User: The target is a fungal cytochrome b5 heme-binding domain-containing protein.

Target sequence: MGKTFSAAEVNKHKSAESAWTIVDGGVYDVTEFLEDHPGGKKILLNSCGKDSSDSFWKFHSKKILTKTAAKMLIGSVEGQAKL

Starting antibody Fv, with heavy (HC) and light (LC) chains each numbered sequentially: VH: QVQLVQSGAEVKKPGSSVKVSCKASGGTDKYLKISWVRQAPGQGLEWMGWIILTLDVTNYAQKFQGRVIITADESSNTAYMELNSLKSEDTAVYYCAKMFRKRINVPTGTYDSYIDIWGQGTMVTVSS VL: DIVLTQTPLSLPVSLGDQASISCRSSQSLVDSYGNTNFHWYLQKPGQSPKLLIYKVSNRASGVPDRFSGSGSGTDFTLKISRVEAEDLGVYFCSQNLNGLRITFGAGTKLELK

Predicted starting complex, target first:
């Protein structure tokens, strides 16, 4: 994905209407996944609008990021071109 | 319209495993969600778990946690349910079922989600 | 898990009768957005279950209007205004309040007297 977003832009997306999160520099649109998140809608939503890398890795394997979350990737955060 | 076709009946010995397949045809769901539900002879319906095929995300009923493994092959649009350490009380018809999933309220992110289409069922008999 | 209790478990009828089946939930099935995640399924003899009514009162495609669902919160009712032979079978209520876990009632067998 070539598109980048500021942290401020990502911070606008922390509601059930539009929910984004950052994991290792990647920006993921999880809006349509909220209802199906096995850990709960509220928990996932509370991680949106910000960098959730630490929380993500406490509970998920690399396979979750590269397989499941990859389907929701929309770009990267400014100042972190990779991760 | 989506159709679900399951693998054929199986006879198994106690202690073994069974893997039932469920092929979905038709439909264009971005997040195809398949539940597995079983019904012992003369008994009611018992939900076992679901999978979202493209995401490989699963959720299991507590009763089956640790004994059931639900997987999918996205390229063939097929879900699988594997039940391990079979006992005679696992004798049942095993159904796969497609879950309807449609966003009904954009601001709240609320979805309708319920079972709407059932496969034909697979009889699994566990006997010595 | 949420427990659904159906009554009666067996409902003998004559063709043409009105029938009523109840389902009670161990907790409210209304989510935080006001949606009620409660459904009815019919399993005719020798067949897979089929969706009959979704979200309390909405008839699935092809379901005749003699079927009606009602209820709120924890108490739900399925009514058949005039039972026909094709209506015989086992009726299951179901819930999926969180979208994550599903439970079913024990079933009500609608059968001829």
């Amino acid at each position: 994905m070539g598109k980048t977003f500021s942290a401020a832009e990502v911070n606008k997306h922390k509601s059930a209407e539009s929910a984004w999160t950052i994991v290792d520099g990647g920006v993921y649109d999880v809006t349509e996944f909220l209802e199906d998140h096995p850990g709960g809608k509220k928990i996932l939503l509370n991680s949106c609008g910000k960098d959730s890398s630490d929380s993500f890795w406490k509970f998920h394997s690399k396979k979750i990021l590269t397989k499941t979350a990859a389907k929701m990737l929309i770009g990267s955060v400014e100042g972190q071109a990779k991760l | 319209q989506v159709q679900l076709v399951q693998s054929g009946a199986e006879v198994k010995k106690p202690g073994s495993s069974v893997k039932v397949s469920c092929k979905a045809s038709g439909g264009t769901d971005k997040y195809l969600k398949i539940s597995w539900v079983r019904q012992a002879p003369g008994q009611g319906l018992e939900w076992m778990g679901w999978i979202i095929l493209t995401l490989d995300v699963t959720n299991y009923a507590q009763k089956f946690q640790g004994r059931v493994i639900i997987t999918a092959d996205e390229s063939s649009n097929t879900a699988y349910m594997e039940l391990n350490s079979l006992k005679s009380e696992d004798t049942a018809v095993y159904y796969c079922a497609k879950m309807f999933r449609k966003r009904i309220n954009v601001p709240t992110g609320t979805y309708d989600s319920y079972i709407d289409i059932w496969g034909q069922g697979t009889m699994v008999t566990v006997s010595s | 898990d949420i427990v659904l209790t159906q009554t009666p478990l067996s409902l003998p009828v004559s063709l043409g009768d009105q029938a009523s089946i109840s389902c009670r939930s161990s907790q409210s099935l209304v989510d935080s957005y006001g949606n009620t995640n409660f459904h009815w399924y019919l399993q005719k003899p020798g067949q897979s279950p089929k969706l009959l009514i979704y979200k309390v009162s909405n008839r699935a495609s092809g379901v005749p209007d003699r079927f009606s669902g009602s209820g709120s919160g924890t108490d739900f009712t399925l009514k058949i205004s005039r039972v026909e032979a094709e209506d015989l079978g086992v009726y299951f209520c179901s819930q999926n309040l969180n979208g994550l876990r599903i439970t079913f009632g024990a079933g009500t067998k609608l059968e001829l007297k």

Model: The structures and binding effects here are model predictions, so experiments might show something different.

User: What does HC I52D/LC Y33P do?

Model: HC I52 rests against target D36, while LC Y33 packs and hydrogen-bonds with target K41. Predicted affinity decreases sharply, and no reliable pose emerges. Aspartate may repel target D36, and proline lacks the tyrosine hydroxyl, but either edit could be responsible.

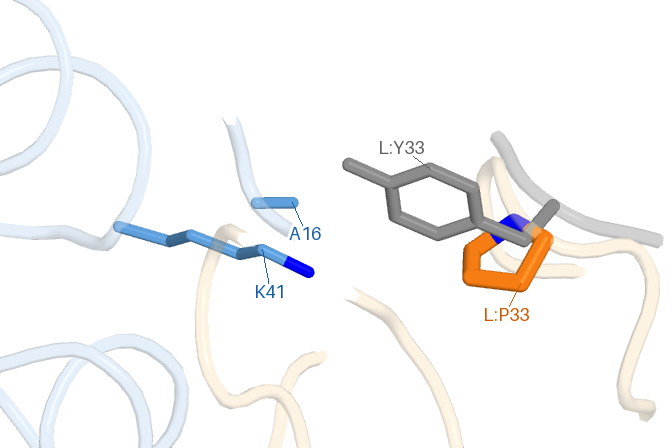
LC Y33P is overlaid on the parent pose near target A16 and K41, with the old side chain gray, the new one orange and target residues blue. In every panel, a dashed line is a polar contact in that particular model; the description keeps to bonds found in a majority of the models.

User: And HC L55S/T110V?

Model: HC L55 lies against target F33 and K71, its backbone hydrogen-bonding to target T68. HC T110 only grazes target E35 and K41. This variant is a much poorer predicted binder, with an uncertain placement. Serine may be too small and polar to replace leucine's hydrophobic contact.

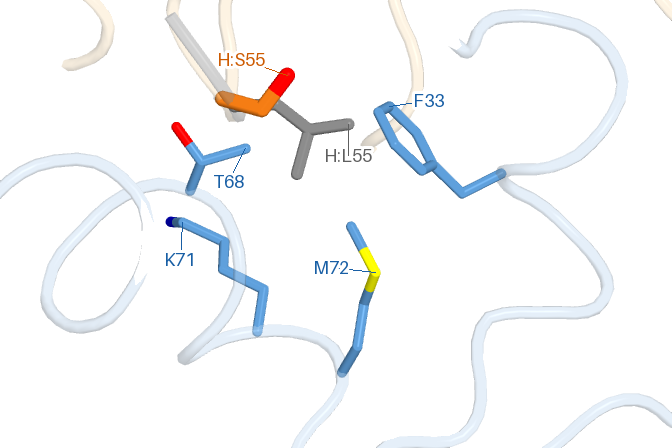
HC L55S is shown with target F33, T68, K71 and M72.

User: How about HC V57R/T108D/Y111N with LC L100S?

Model: HC V57 sits against target F33, P38 and T68, and the HC T108 backbone bonds to target K41. HC Y111 covers target E32 and E35, and LC L100 meets target D36 and P38. The modelled interaction gets far weaker, leaving no dependable pose. Making several packing side chains more polar at once plausibly removes too much nonpolar contact.

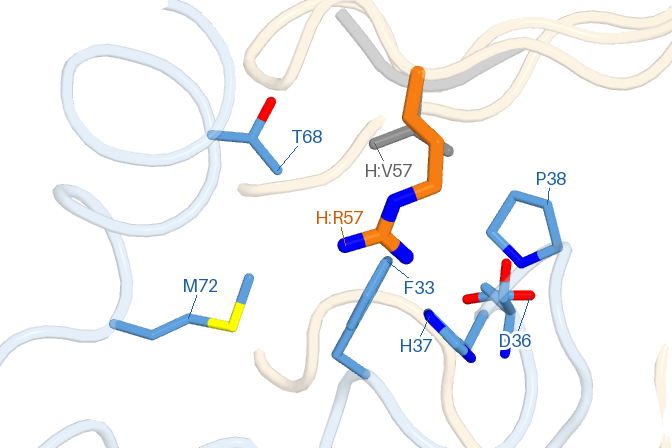
HC V57R is overlaid on the parent pose near target F33, P38 and T68.

User: What happens with HC K33Y/V57I?

Model: HC K33 forms a salt bridge with target D36, and HC V57 contacts target F33, P38 and T68. Predicted binding is much weaker, and the complex is unresolved. Tyrosine cannot supply lysine's charge, though the bulkier isoleucine might also crowd its site.

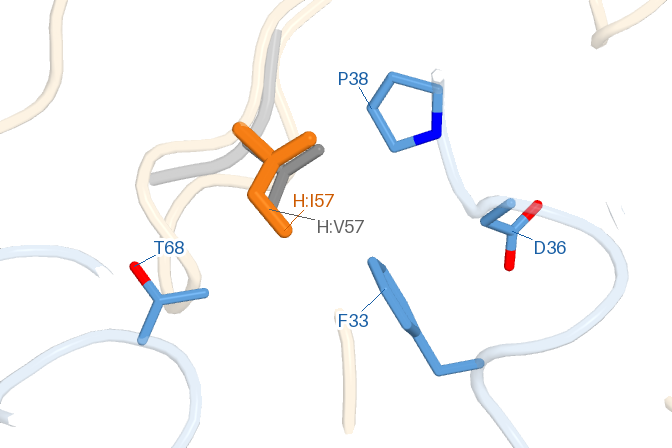
HC V57I appears beside target F33, D36, P38 and T68.

User: What about HC R101F/LC L100Y?

Model: HC R101 packs and pairs with target D36 and hydrogen-bonds to the target E32 backbone. LC L100 leans on target D36 and P38. The pair is computed to be highly unfavorable, with no trustworthy pose. Phenylalanine offers neither of arginine's polar interactions, and tyrosine may fit the leucine site poorly.

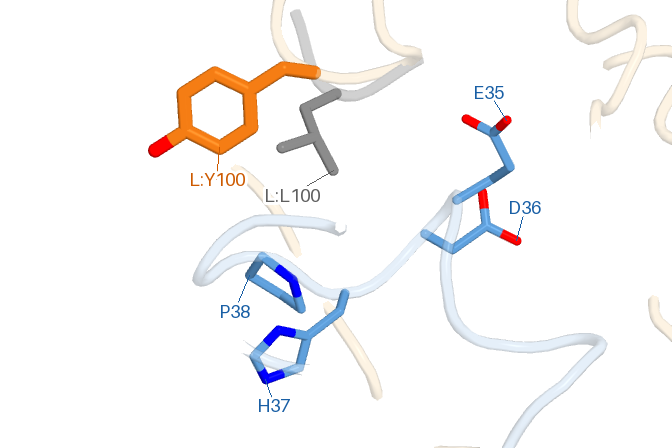
LC L100Y is overlaid on the parent pose near target D36, H37 and P38.

User: How does HC Y31F/V106M fare?

Model: HC Y31 packs against target E32, and HC V106 brushes target A16 and E17. Predicted affinity decreases. HC F31 keeps that packing, while HC M106 just grazes target E17. Target E32 loses its salt bridge to HC K30 but gains bonds to HC R103 and Y111. HC V57 slips off target T68, and HC R101 stops packing on target D36. This reshuffling may cost more than it returns.

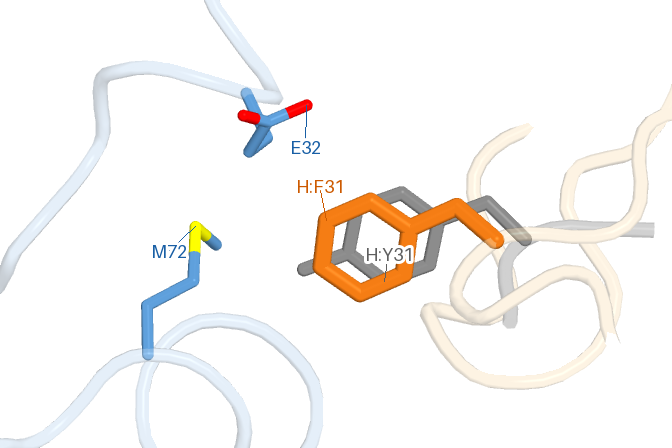
HC Y31F is shown with target E32 and M72.

User: And HC P107W/T108I?

Model: HC P107 lightly touches target A16 and E17, and HC T108 bonds to target K41 through its backbone. The result is a far poorer predicted binder without a well-defined pose. The old contacts hardly explain this, though larger hydrophobic side chains might reshape CDR-H3.

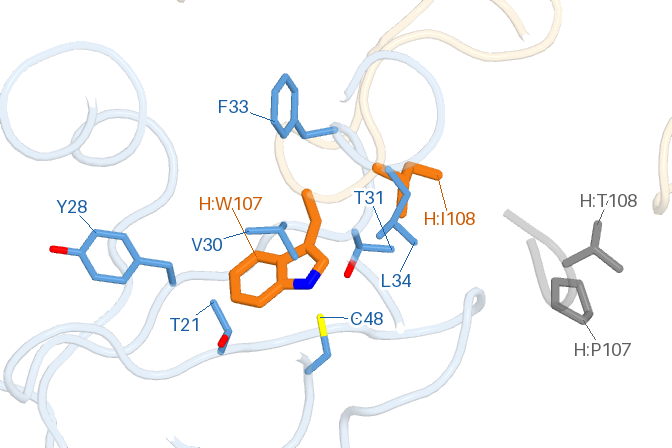
HC P107W/T108I is overlaid on the parent pose near target Y28, V30, F33 and L34.

User: What comes of HC R103N/Y111F?

Model: HC R103 hydrogen-bonds to the backbone of target A16 and E17, and HC Y111 rests on target E32 and E35. Predicted binding is far weaker, and the placement is unreliable. Asparagine probably lacks arginine's reach, although the missing tyrosine hydroxyl could matter too.

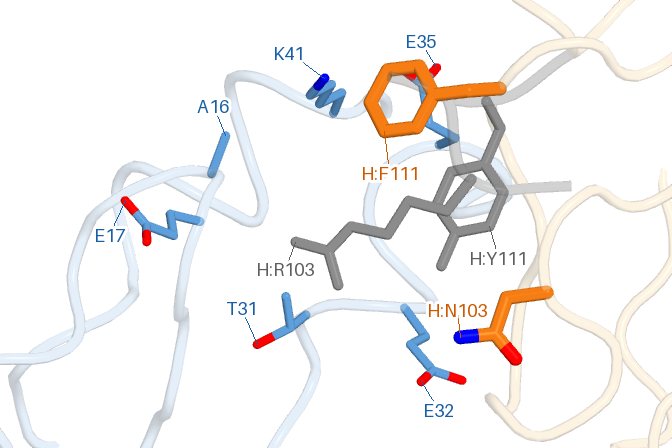
HC R103N/Y111F is overlaid on the parent pose near target A16, E17, E32 and E35.

User: What does HC I52V/D56Q do?

Model: HC I52 contacts target D36, and HC D56 forms salt bridges with target K63 and K67. Predicted affinity decreases steeply, with no convincing pose. Neutral glutamine gives up the charge pairing and valine offers less packing surface, so both may contribute.

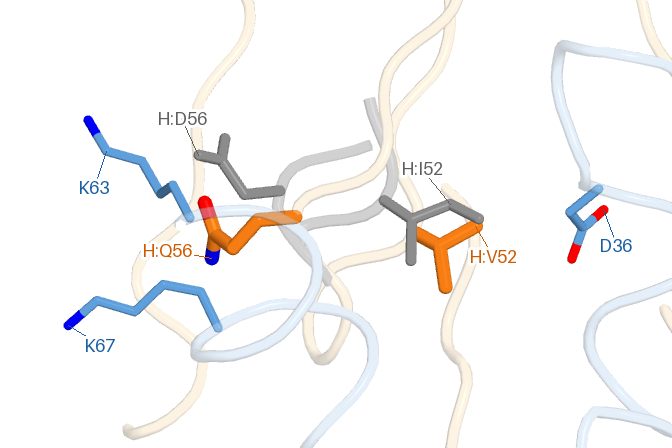
HC I52V/D56Q is shown with target D36, K63 and K67.

User: How about HC T54S/S113R?

Model: The HC T54 backbone bonds to target K71, while HC S113 has no consistent contact. Predicted binding is stronger, and this becomes the parent sequence. HC S54 keeps the backbone bond, and HC R113 forms a salt bridge with target E35, although HC Y111 leaves target E32. The added charge pair is the likely reason, but neither edit is tested alone.

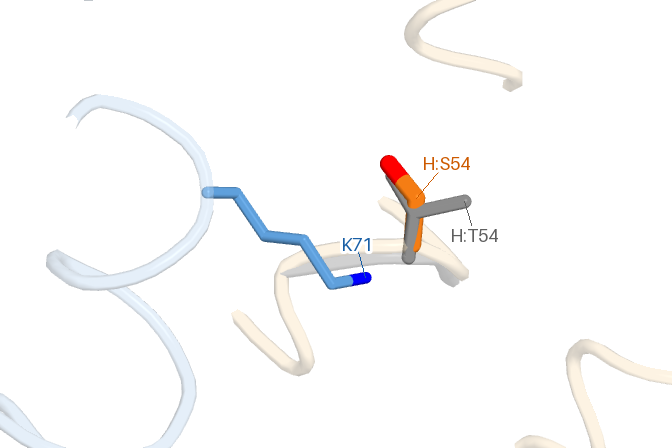
HC T54S appears beside target K71.

User: And HC K33R/W50R?

Model: Both old residues meet target D36, HC K33 through a salt bridge and HC W50 through packing. The modelled interaction gets much weaker, and no reliable pose remains. Positive charge alone seems insufficient here: the arginines may crowd or repel each other, and the tryptophan's broad surface is gone.

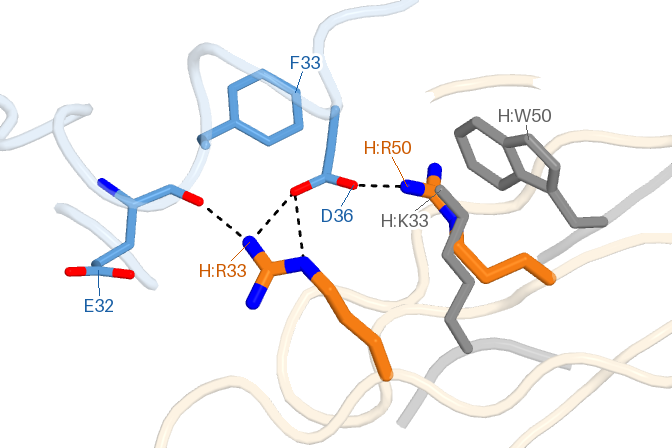
HC K33R/W50R is shown with target E32, F33 and D36.

User: What happens with HC P107R/LC S32D?

Model: In the current parent sequence, HC P107 shares a backbone hydrogen bond with target E17, and LC S32 makes no lasting contact. The variant is a better predicted binder and becomes the parent sequence. HC R107 only skims target A16 and E17, and LC D32 stays out of contact. HC R103 loses its bond to target E17, but HC R113 adds a salt bridge to target D36 and a bond to the target E35 backbone. The HC Y111 backbone also bonds to target E35. The benefit may be indirect, through a resettled CDR-H3.

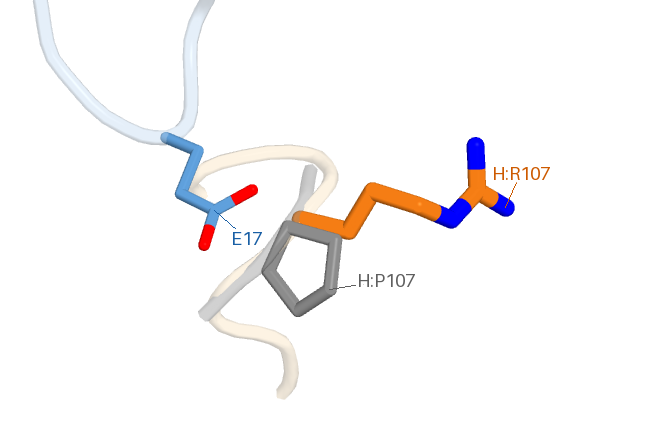
HC P107R appears beside target E17.

User: What about HC T110F/LC L100Y?

Model: HC T110 grazes target E35 and K41, and LC L100 now packs against target D36, H37 and P38. Predicted affinity decreases greatly. HC F110 hardly reaches target E35, and LC Y100 trades the packing for a hydrogen bond to the target H37 backbone. HC R107 settles against target E17, but HC V106 leaves it, and the links from HC D56 to target K63 and HC G109 to target K41 disappear. Both variants containing LC Y100 fare badly, suggesting leucine fits better, though each carries another edit.

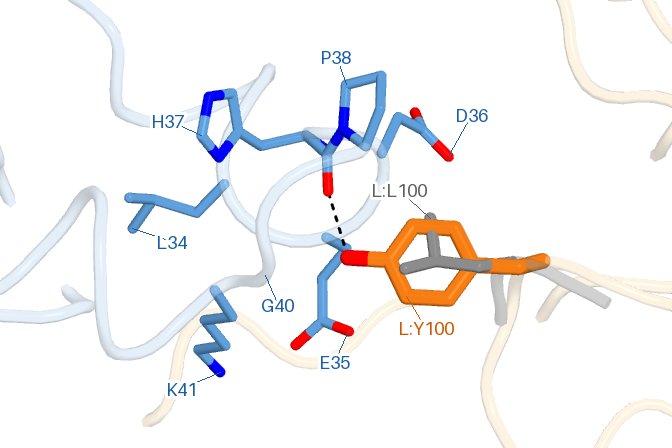
LC L100Y is shown with target D36, H37, P38 and K41.

User: How does LC Y33N/N35Q/L97K/G99S fare?

Model: LC Y33 hydrogen-bonds to target K41, and the other three have no steady contact. The combination is computed to be favorable and becomes the parent sequence. LC S99 packs against target E35 and D36 and hydrogen-bonds to the latter. LC N33 only brushes target K41, while LC Q35 and K97 remain unengaged.

HC W50 regains its packing on target D36, and HC R103 bonds to the backbone of target A16 and E17. Contacts lapse between HC D56 and target K63, HC V106 and target E17, and HC T108 and target K41. The serine plausibly helps, and the LC Y33 bond appears dispensable in this setting.

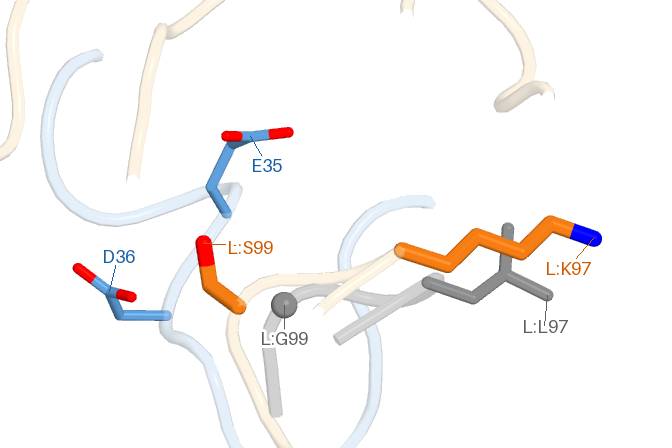
LC L97K/G99S is shown with target E35 and D36.

User: And LC N98D/R101T?

Model: Neither LC N98 nor LC R101 holds a steady contact. Predicted binding is essentially unchanged, so the parent sequence stays. The replacements do not engage the target either, which probably explains why the charge changes matter so little.

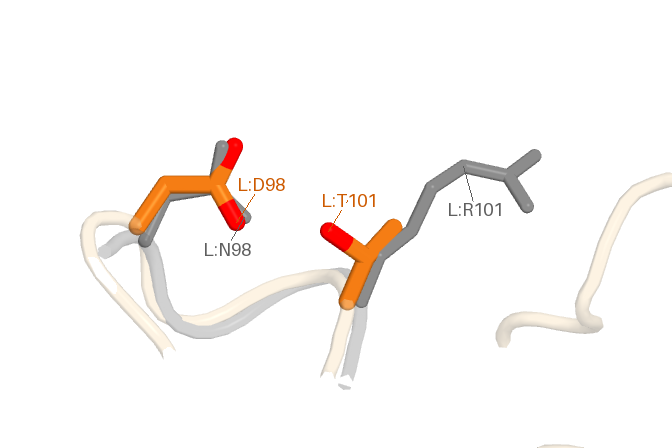
LC N98D/R101T is shown with no target residue close enough to draw.

User: Which design is best overall, and what does this target want?

Model: The best carries HC T54S/P107R/S113R and LC S32D/Y33N/N35Q/L97K/G99S. It is a far better predicted binder than the start, with a confidently modelled interface.

Final sequence: VH: QVQLVQSGAEVKKPGSSVKVSCKASGGTDKYLKISWVRQAPGQGLEWMGWIILSLDVTNYAQKFQGRVIITADESSNTAYMELNSLKSEDTAVYYCAKMFRKRINVRTGTYDRYIDIWGQGTMVTVSS VL: DIVLTQTPLSLPVSLGDQASISCRSSQSLVDDNGQTNFHWYLQKPGQSPKLLIYKVSNRASGVPDRFSGSGSGTDFTLKISRVEAEDLGVYFCSQNKNSLRITFGAGTKLELK

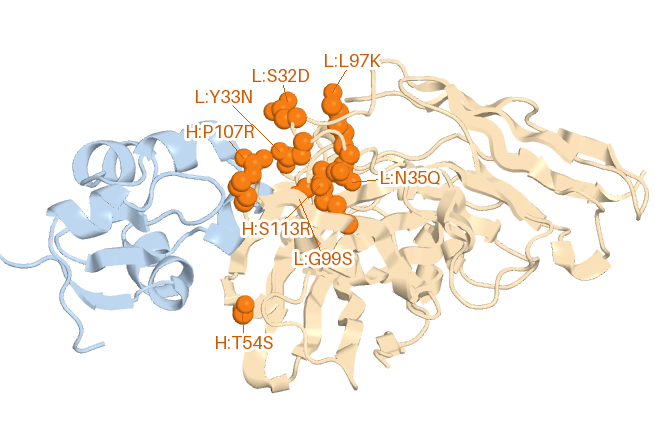
The final complex shows the target in pale blue and the binder in pale orange, with side chains that differ from the start as orange spheres.

The predictions favor surrounding target E35 and D36 with positive charges at HC K33, R101 and R113, a small hydrogen-bond donor at LC S99, and packing from HC W50, I52, Y111 and LC L100. Hydrophobic HC L55 and V57 suit the patch around target F33, P38 and T68. Acidic HC D56 and E74 complement target K67 and K71. Near target A16 and E17, long HC R103 reaches the backbone, and HC R107 makes a backbone bond to target E17 in this final model.

The predictions disfavor removing those charge pairs, making the packing residues polar or charged, and placing bulky aromatics at HC 107, HC 110 or LC 100. Because every variant combines edits, these preferences remain inferences. The predicted gains come from variants that keep the central contacts and add polar ones around target E35 and D36.